Side-chain swaps in a nanobody against a GyrI-like protein

The target, a GyrI-like small molecule binding domain-containing protein: MNMLEMVDAYFQDAGLYDGWTSQLQFWNDTGDGNEQFIVLQSNGGTQVMDELGGDFYFSLYVVGKHGQYNVADVDAKALEIIEYIKTHPIDSCVNYIQLQAPLGRPMLTEEKRPVHELLLRVVK

The starting nanobody: QLQLVETGGGLVKPGGSLRLSCVVSGFIVNENSMAWVRQAPGKELEWVSSISQILRMTYYEDSVKGRFTISTDNAKNTLYLQMSSLKPEDTAVYYCARPLGVMAGDSDFVQHWGQGTQVTVSS

Folding the sequences together gives this model.
């Protein structure tokens, strides 16, 4: 199981994807305005360490339904994920996971979906 | 070999325009988040603009909104910054960057940097 699959399992096993369509690497918008997504994207890693460990970086995108008014749902999901990471930085899927930066302002896609970006550092 | 090479800087009068280019090798621009970051003399790095073609999102710092346009050309693997209505406050070295994400960010979250190109806006 590669690092992307391990991080995906970390969020899946926590139930953090419940009610959201999870996707890996690429956001595939189906065009359904009532669908909402969580997209996990790998941003590469550092060199392999002596025990085959290292730092791996990910972006997690919380992508809401169509309409700016859905920003509250996206805020709530992002904060839920952040709180889970803070209280569970180690488990069977990852040796260490942390949020790299404070939560920023939400953005909008071209289709007016609100989006939060979570920058993650994961240690194997 | 990975490289980000900026060109297009120069001296321009206030109100003028420039287009910065960043030719990328070693990774595909449209498969990554990309950014322009600038440093004015004696100042800290300032995030100017970023783009993700995968997420179809762009970001602009408030001071450049409506004046600057970030874009990419997939055939040339090149990132652009079209700058118009330039002000003396825009004088800086402009860097092409490959950040970890597209959101307005911290220079600490940049994977790769270009060497920079000087933009000077002066009467």
């Amino acid at each position: 199981m590669n690092m992307l699959e391990m991080v995906d399992a970390y969020f899946q096993d926590a139930g953090l994807y419940d009610g959201w369509t999870s996707q890996l690497q690429f956001w595939n918008d189906t065009g359904d305005g009532n669908e909402q997504f969580i997209v996990l994207q790998s941003n590469g890693g550092t060199q392999v360490m002596d025990e085959l460990g290292g730092d791996f970086y990910f972006s997690l995108y919380v992508v809401g339904k169509h309409g700016q008014y859905n920003v509250a749902d996206v805020d709530a999901k992002a904060l839920e994920i952040i709180e889970y990471i803070k209280t569970h930085p180690i488990d069977s899927c990852v040796n260490y996971i942390q949020l790299q930066a404070p939560l920023g302002r939400p953005m909008l896609t071209e289709e007016k979906r609100p989006v939060h970006e979570l920058l993650l550092r994961v240690v194997k | 070999q990975l490289q980000l090479v900026e060109t297009g800087g120069g001296l321009v009068k206030p109100g003028g325009s420039l287009r910065l280019s960043c030719v990328v090798s070693g990774f595909i621009v449209n498969e990554n988040s990309m950014a322009w970051v600038r440093q004015a003399p004696g100042k800290e790095l300032e995030w100017v603009s970023s783009i993700s073609q995968i997420l179809r999102m762009t970001y602009y710092e408030d001071s450049v909104k409506g004046r600057f346009t970030i874009s990419t050309d997939n055939a040339k693997n090149t990132l652009y910054l079209q700058m118009s209505s330039l002000k003396p406050e825009d004088t800086a070295v402009y860097y092409c960057a490959r950040p970890l994400g597209v959101m307005a960010g911290d220079s600490d979250f940049v994977q790769h940097w270009g060497q920079g190109t000087q933009v000077t806006v002066s009467s």

The site spans strands carrying V39, Q41, N43, Y57, S59, Y61, M107, T109, E117 and L119, with loops supplying aromatic F26 and W27, polar Q100, and acidic D29, E110 and E111.

All structures here, and all verdicts on whether binding rises, falls or holds, are computed rather than measured. Numbering runs sequentially along each chain, without an antibody scheme. Swaps are always in the nanobody, and each variant is compared with the parent sequence, the best design so far.

1. Does T58E in CDR2 confer improved recognition of the target? Result: No; predicted recognition is about the same. Neither the start nor this variant can be placed reliably on the target, so contacts tell us nothing about the added negative charge. T58 stays.

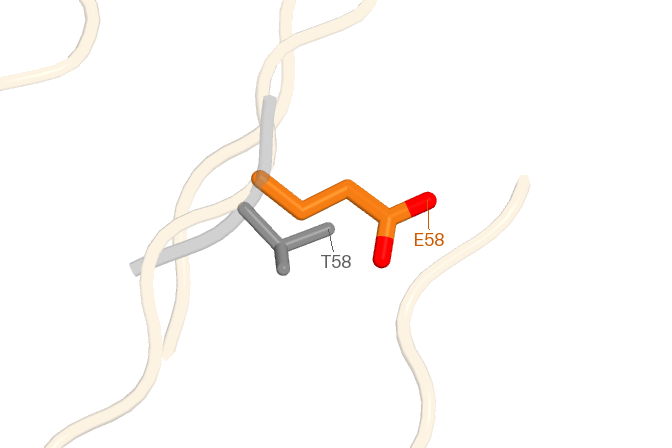
T58E, with no target residue near enough to draw; close-ups show old side chains in gray, new ones in orange and target residues in blue. These views use one predicted model apiece and draw its polar contacts as dashes; the text counts only contacts that most of the models share.

2. Does Y59A/L100W improve binding? Result: No, it is predicted to be roughly neutral. Removing an aromatic ring from CDR2 and adding a bulky one to CDR3 leaves the binding mode unresolved. Neither swap is kept.

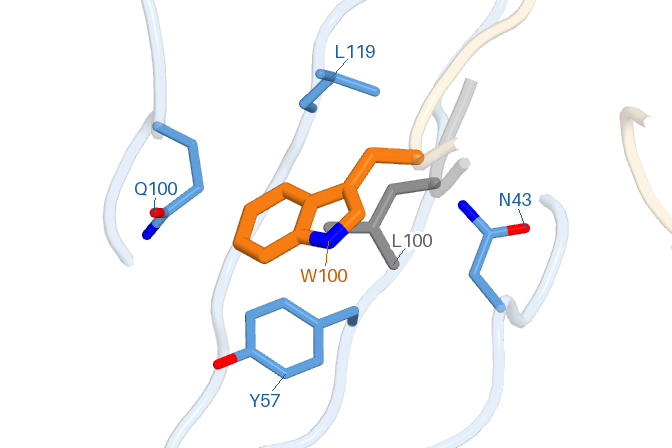
L100W with target N43, Y57, Q100 and L119.

3. Can you tell whether R56S improves or worsens binding? Result: Neither; it looks neutral in the prediction. CDR2 gives up a long, positive side chain, but without a dependable placement for either design, we cannot say what it touches. R56 stays.

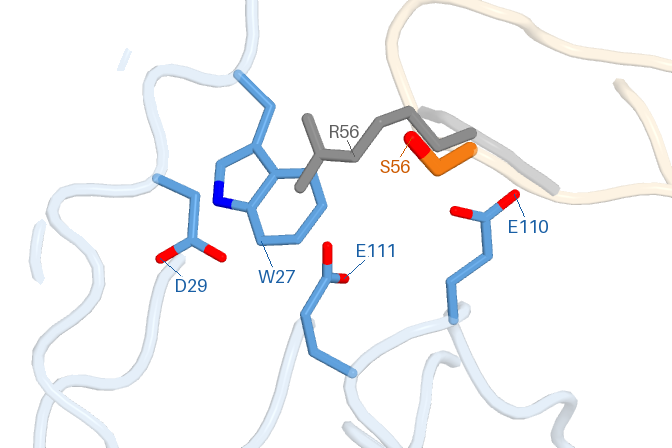
R56S with target W27, D29, E110 and E111.

4. Is there any binding benefit from M103Q/F109L in CDR3? Result: Yes, a predicted benefit. The nanobody now takes a credible position, with Q103 grazing target E117 and L109 lightly touching target Q100, A101 and L119. A polar amide may suit the glutamate's surroundings, and leucine may fit more easily than a rigid ring, but we cannot separate their effects. Both enter the parent sequence.

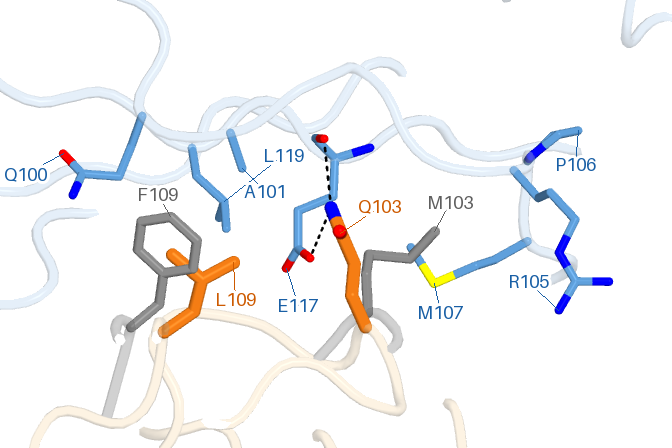
M103Q/F109L with target Q100, A101, R105, M107, E117 and L119.

5. Does L55M in CDR2 confer improved recognition? Result: Yes, predicted recognition improves greatly. Leucine rests against target W27 and Y61; methionine keeps both and reaches V39 too. Its longer, unbranched chain probably fits this hydrophobic patch better. Next door, nanobody R56 gains contact with target W27 and E111, plus a backbone-to-backbone hydrogen bond with E110. M55 is carried forward.

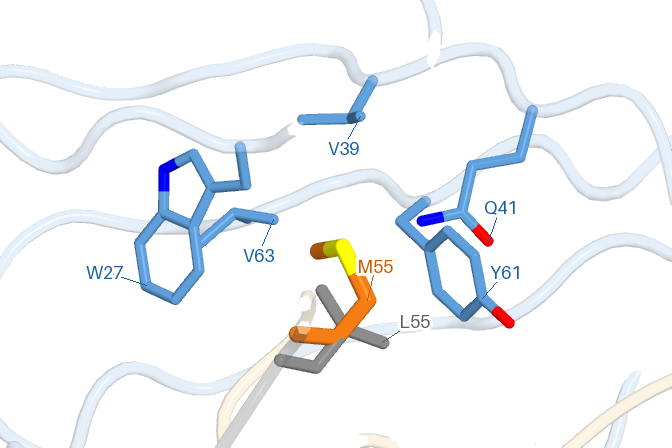
L55M with target W27, V39, Q41, Y61 and V63.

6. Does T58I/Q103R improve binding? Result: No, it makes predicted binding worse. T58 has no steady partner, and isoleucine only brushes target E110. Nanobody Q103 lies against target G104 and M107 and hydrogen-bonds to the R105 backbone. Arginine trades these for packing against target E117 and a bond to the P102 backbone, keeping its own backbone bond to E117. That trade may be the cost, though this pair cannot establish it. Both swaps are dropped.

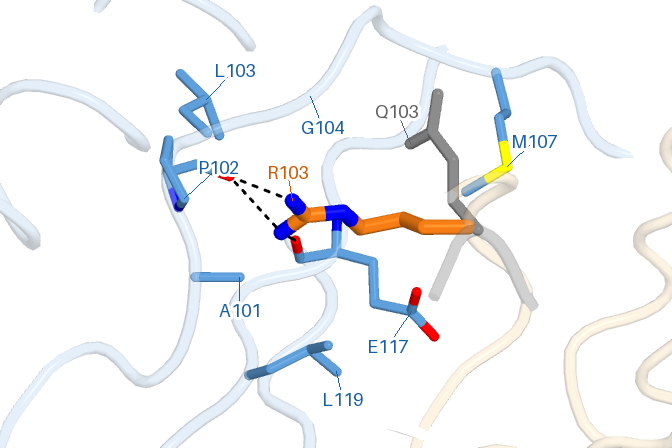
Q103R with target P102, G104, M107 and E117.

7. Does G101R/V102R in CDR3 improve or worsen binding? Result: It sharply worsens predicted binding. In the parent sequence, G101 skims target Y61, E117 and L119, while V102 sits against target M107 and bonds through its backbone to E117. With the arginines, no reliable binding mode remains. Their bulk and charge may disrupt the loop's close approach, despite the nearby glutamate. Neither is kept.

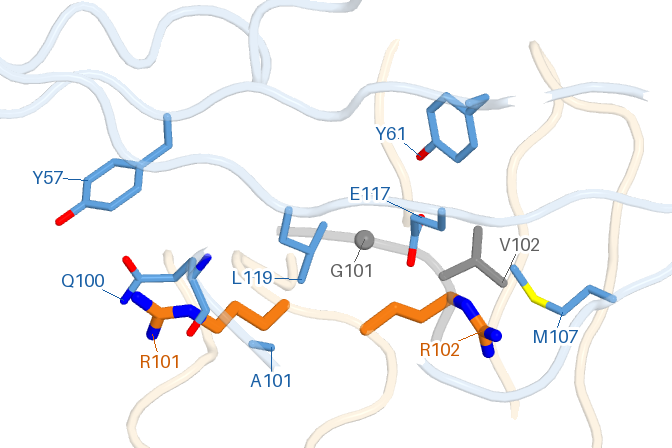
G101R/V102R laid onto the parent sequence's pose, with target Y61, M107, E117 and L119.

8. Any binding benefit from M55I/Q111I? Result: None; it is a large predicted liability. I55 still meets target W27 and Y61 but misses V39, as leucine does, suggesting that a branched chain lacks the reach. In CDR3, Q111 hydrogen-bonds to the backbone of target N43, whereas isoleucine makes only glancing contact. Either loss could matter, and the parent sequence stands.

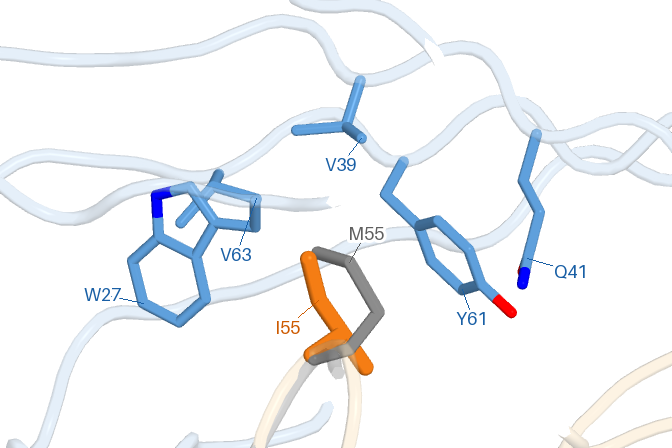
M55I with target W27, V39, Q41, Y61 and V63.

9. Does N32H in CDR1 confer improved recognition? Result: No; modelled recognition is essentially unaffected. Asparagine just grazes target G44, and histidine finds no lasting partner, so this position seems peripheral. Nanobody L109 also loses its packing against target Q100, at no evident cost. N32 stays.

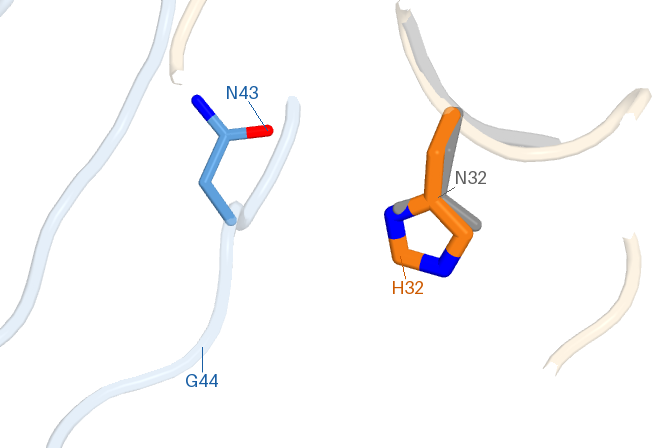
N32H with target N43 and G44.

10. Does Q103R alone improve binding? Result: No, predicted binding is worse. Arginine here keeps contact with target M107 but loses G104 and the hydrogen bonds to R105 and E117. This swap is therefore harmful without T58I. Glutamine's shorter, neutral amide seems better matched to the target backbone here, and Q103 stays.

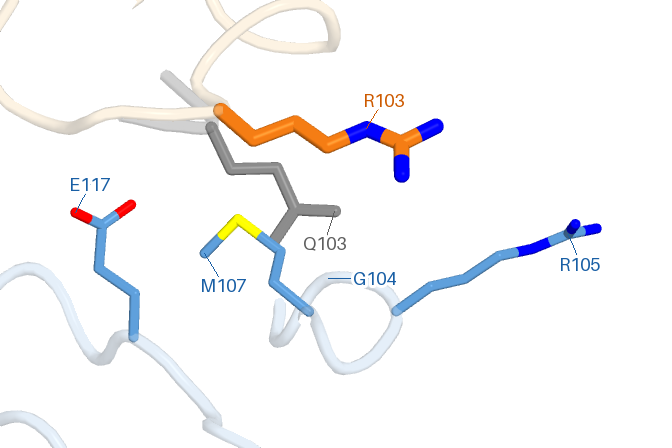
Q103R with target G104, R105, M107 and E117.

11. Can you tell whether Q111L improves or worsens binding? Result: Neither; the prediction is about level. The hydrogen bond to the backbone of target N43 gives way to packing against that residue, and nanobody L109 loses its packing against target Q100. The bond appears replaceable, perhaps because leucine's contact compensates. The parent sequence keeps Q111.

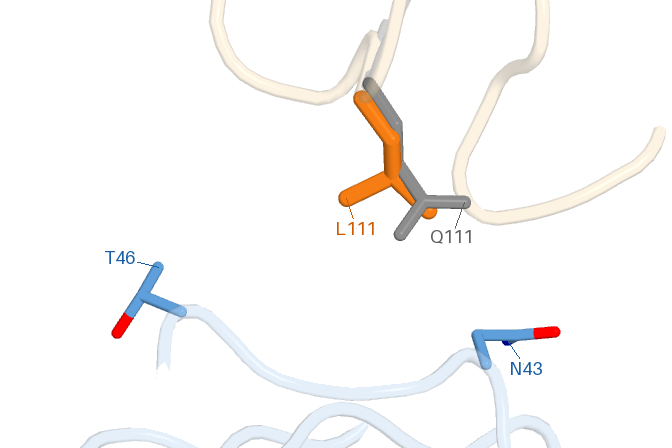
Q111L with target N43 and T46.

12. Any binding benefit from I54L/M57I in CDR2? Result: Yes, a computed benefit. Position 54 leans on target F26 before and after. I57 retains methionine's contacts with target Y61, M107 and T109 but loses V115, while nanobody M55 gains target Q41. The reshaped hydrophobic side chains may seat the loop better, though neither swap can be credited alone. Both join the parent sequence.

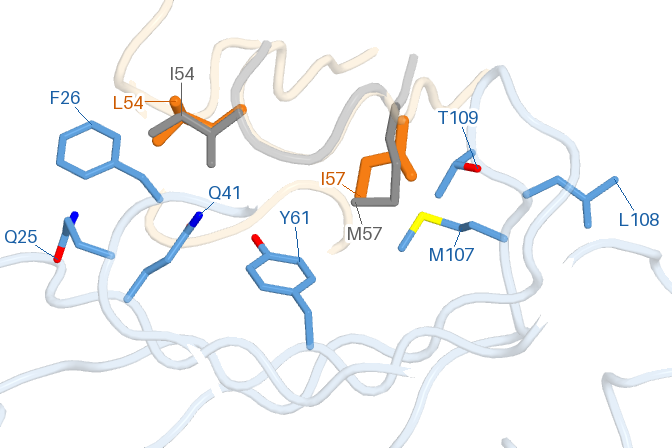
I54L/M57I with target F26, Q41, Y61, M107 and T109.

13. Does R56I confer improved recognition? Result: No, predicted recognition worsens greatly. R56 lies against target W27, E110 and E111, forms salt bridges with D29 and E111, and shares a backbone hydrogen bond with E110. Isoleucine cannot pair with these acids, which probably explains why the variant has no reliable placement. Recall that R56S is neutral in the starting design, presumably because there is no settled interface to lose. R56 stays.

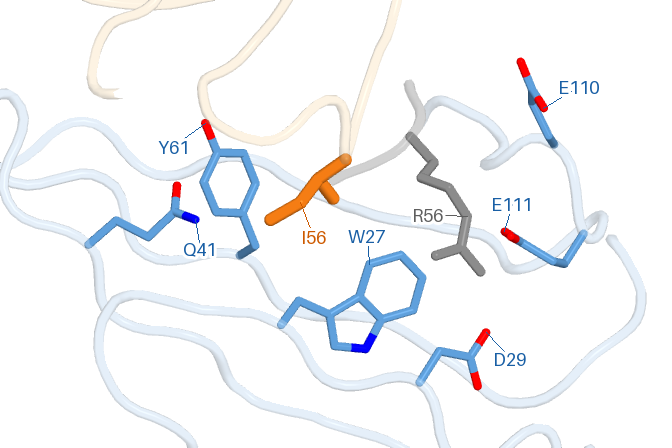
R56I with target W27, D29, E110 and E111.

14. Does M55Q/R56K improve binding? Result: No, it makes predicted binding far worse. Polar Q55 keeps target Y61 but loses W27, V39 and Q41. K56 merely brushes target T109 and E110, without salt bridges. Similar length at 55 and the same charge at 56 are apparently not enough together, although we cannot divide the blame. Both swaps are dropped.

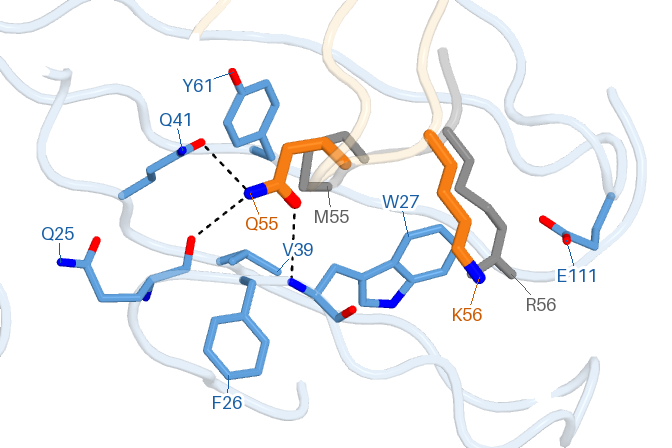
M55Q/R56K with target W27, V39, Q41, Y61 and E111.

15. Does M55L/G101Y improve or worsen binding? Result: It greatly worsens modelled binding. L55 keeps target W27 and Y61 but loses V39 and Q41. Y101 presses against target A101, E117 and L119, where glycine only skims the latter two. Nanobody I57, V102 and L109 gain packing against target V115, E117 and L119, respectively. However, L109 loses target Q100, and nanobody L100 loses its backbone bond to target S59. Added contacts apparently fail to offset the losses; undoing L55M is a likely cause, and tyrosine's own effect is unknown. Neither swap is kept.

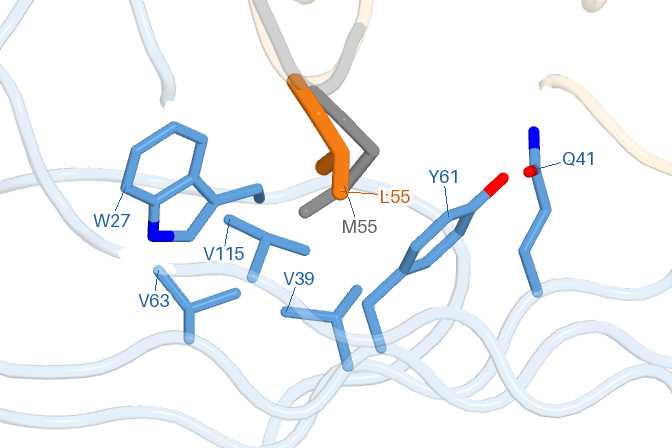
M55L with target W27, V39, Q41 and Y61.

The best design is variant 12, which carries I54L/L55M/M57I/M103Q/F109L and is predicted to bind far better than the start, through a confidently modelled interface: QLQLVETGGGLVKPGGSLRLSCVVSGFIVNENSMAWVRQAPGKELEWVSSISQLMRITYYEDSVKGRFTISTDNAKNTLYLQMSSLKPEDTAVYYCARPLGVQAGDSDLVQHWGQGTQVTVSS

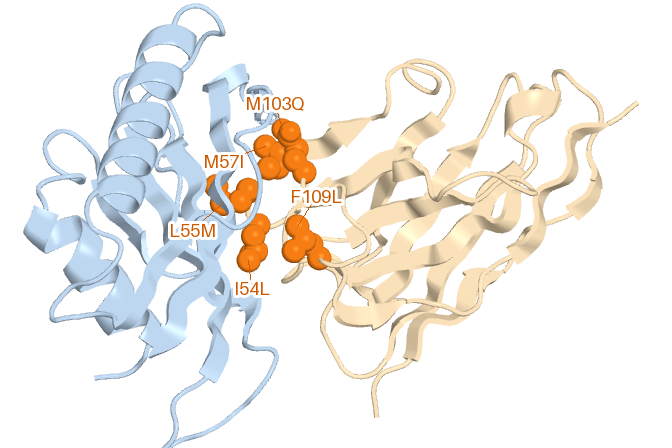
The whole final complex, with the target pale blue, the nanobody pale orange and side chains that differ from the start as orange spheres.

What does this target want from a binder? In CDR2, the predictions favor flexible, hydrophobic methionine at 55 against target W27, V39, Q41 and Y61, and arginine at 56 to pair with target D29 and E111. Aliphatic L54 and I57 flank them, the first meeting target F26 and the second Y61, M107 and T109.

In CDR3, they favor hydrogen bonds from the nanobody backbone: L100 to target N43 and S59, and V102 and Q103 to target E117. These side chains also cover target Y57 and M107, and neutral Q103 bonds to the target R105 backbone. Nanobody L109 adds contact with target Q100, while 111 accepts glutamine or leucine beside target N43.

The predictions argue against leucine at 55, isoleucine at 56 and arginine at 103. From paired swaps only, they also caution against isoleucine or glutamine at 55, lysine at 56, and bulky replacements for G101 and V102.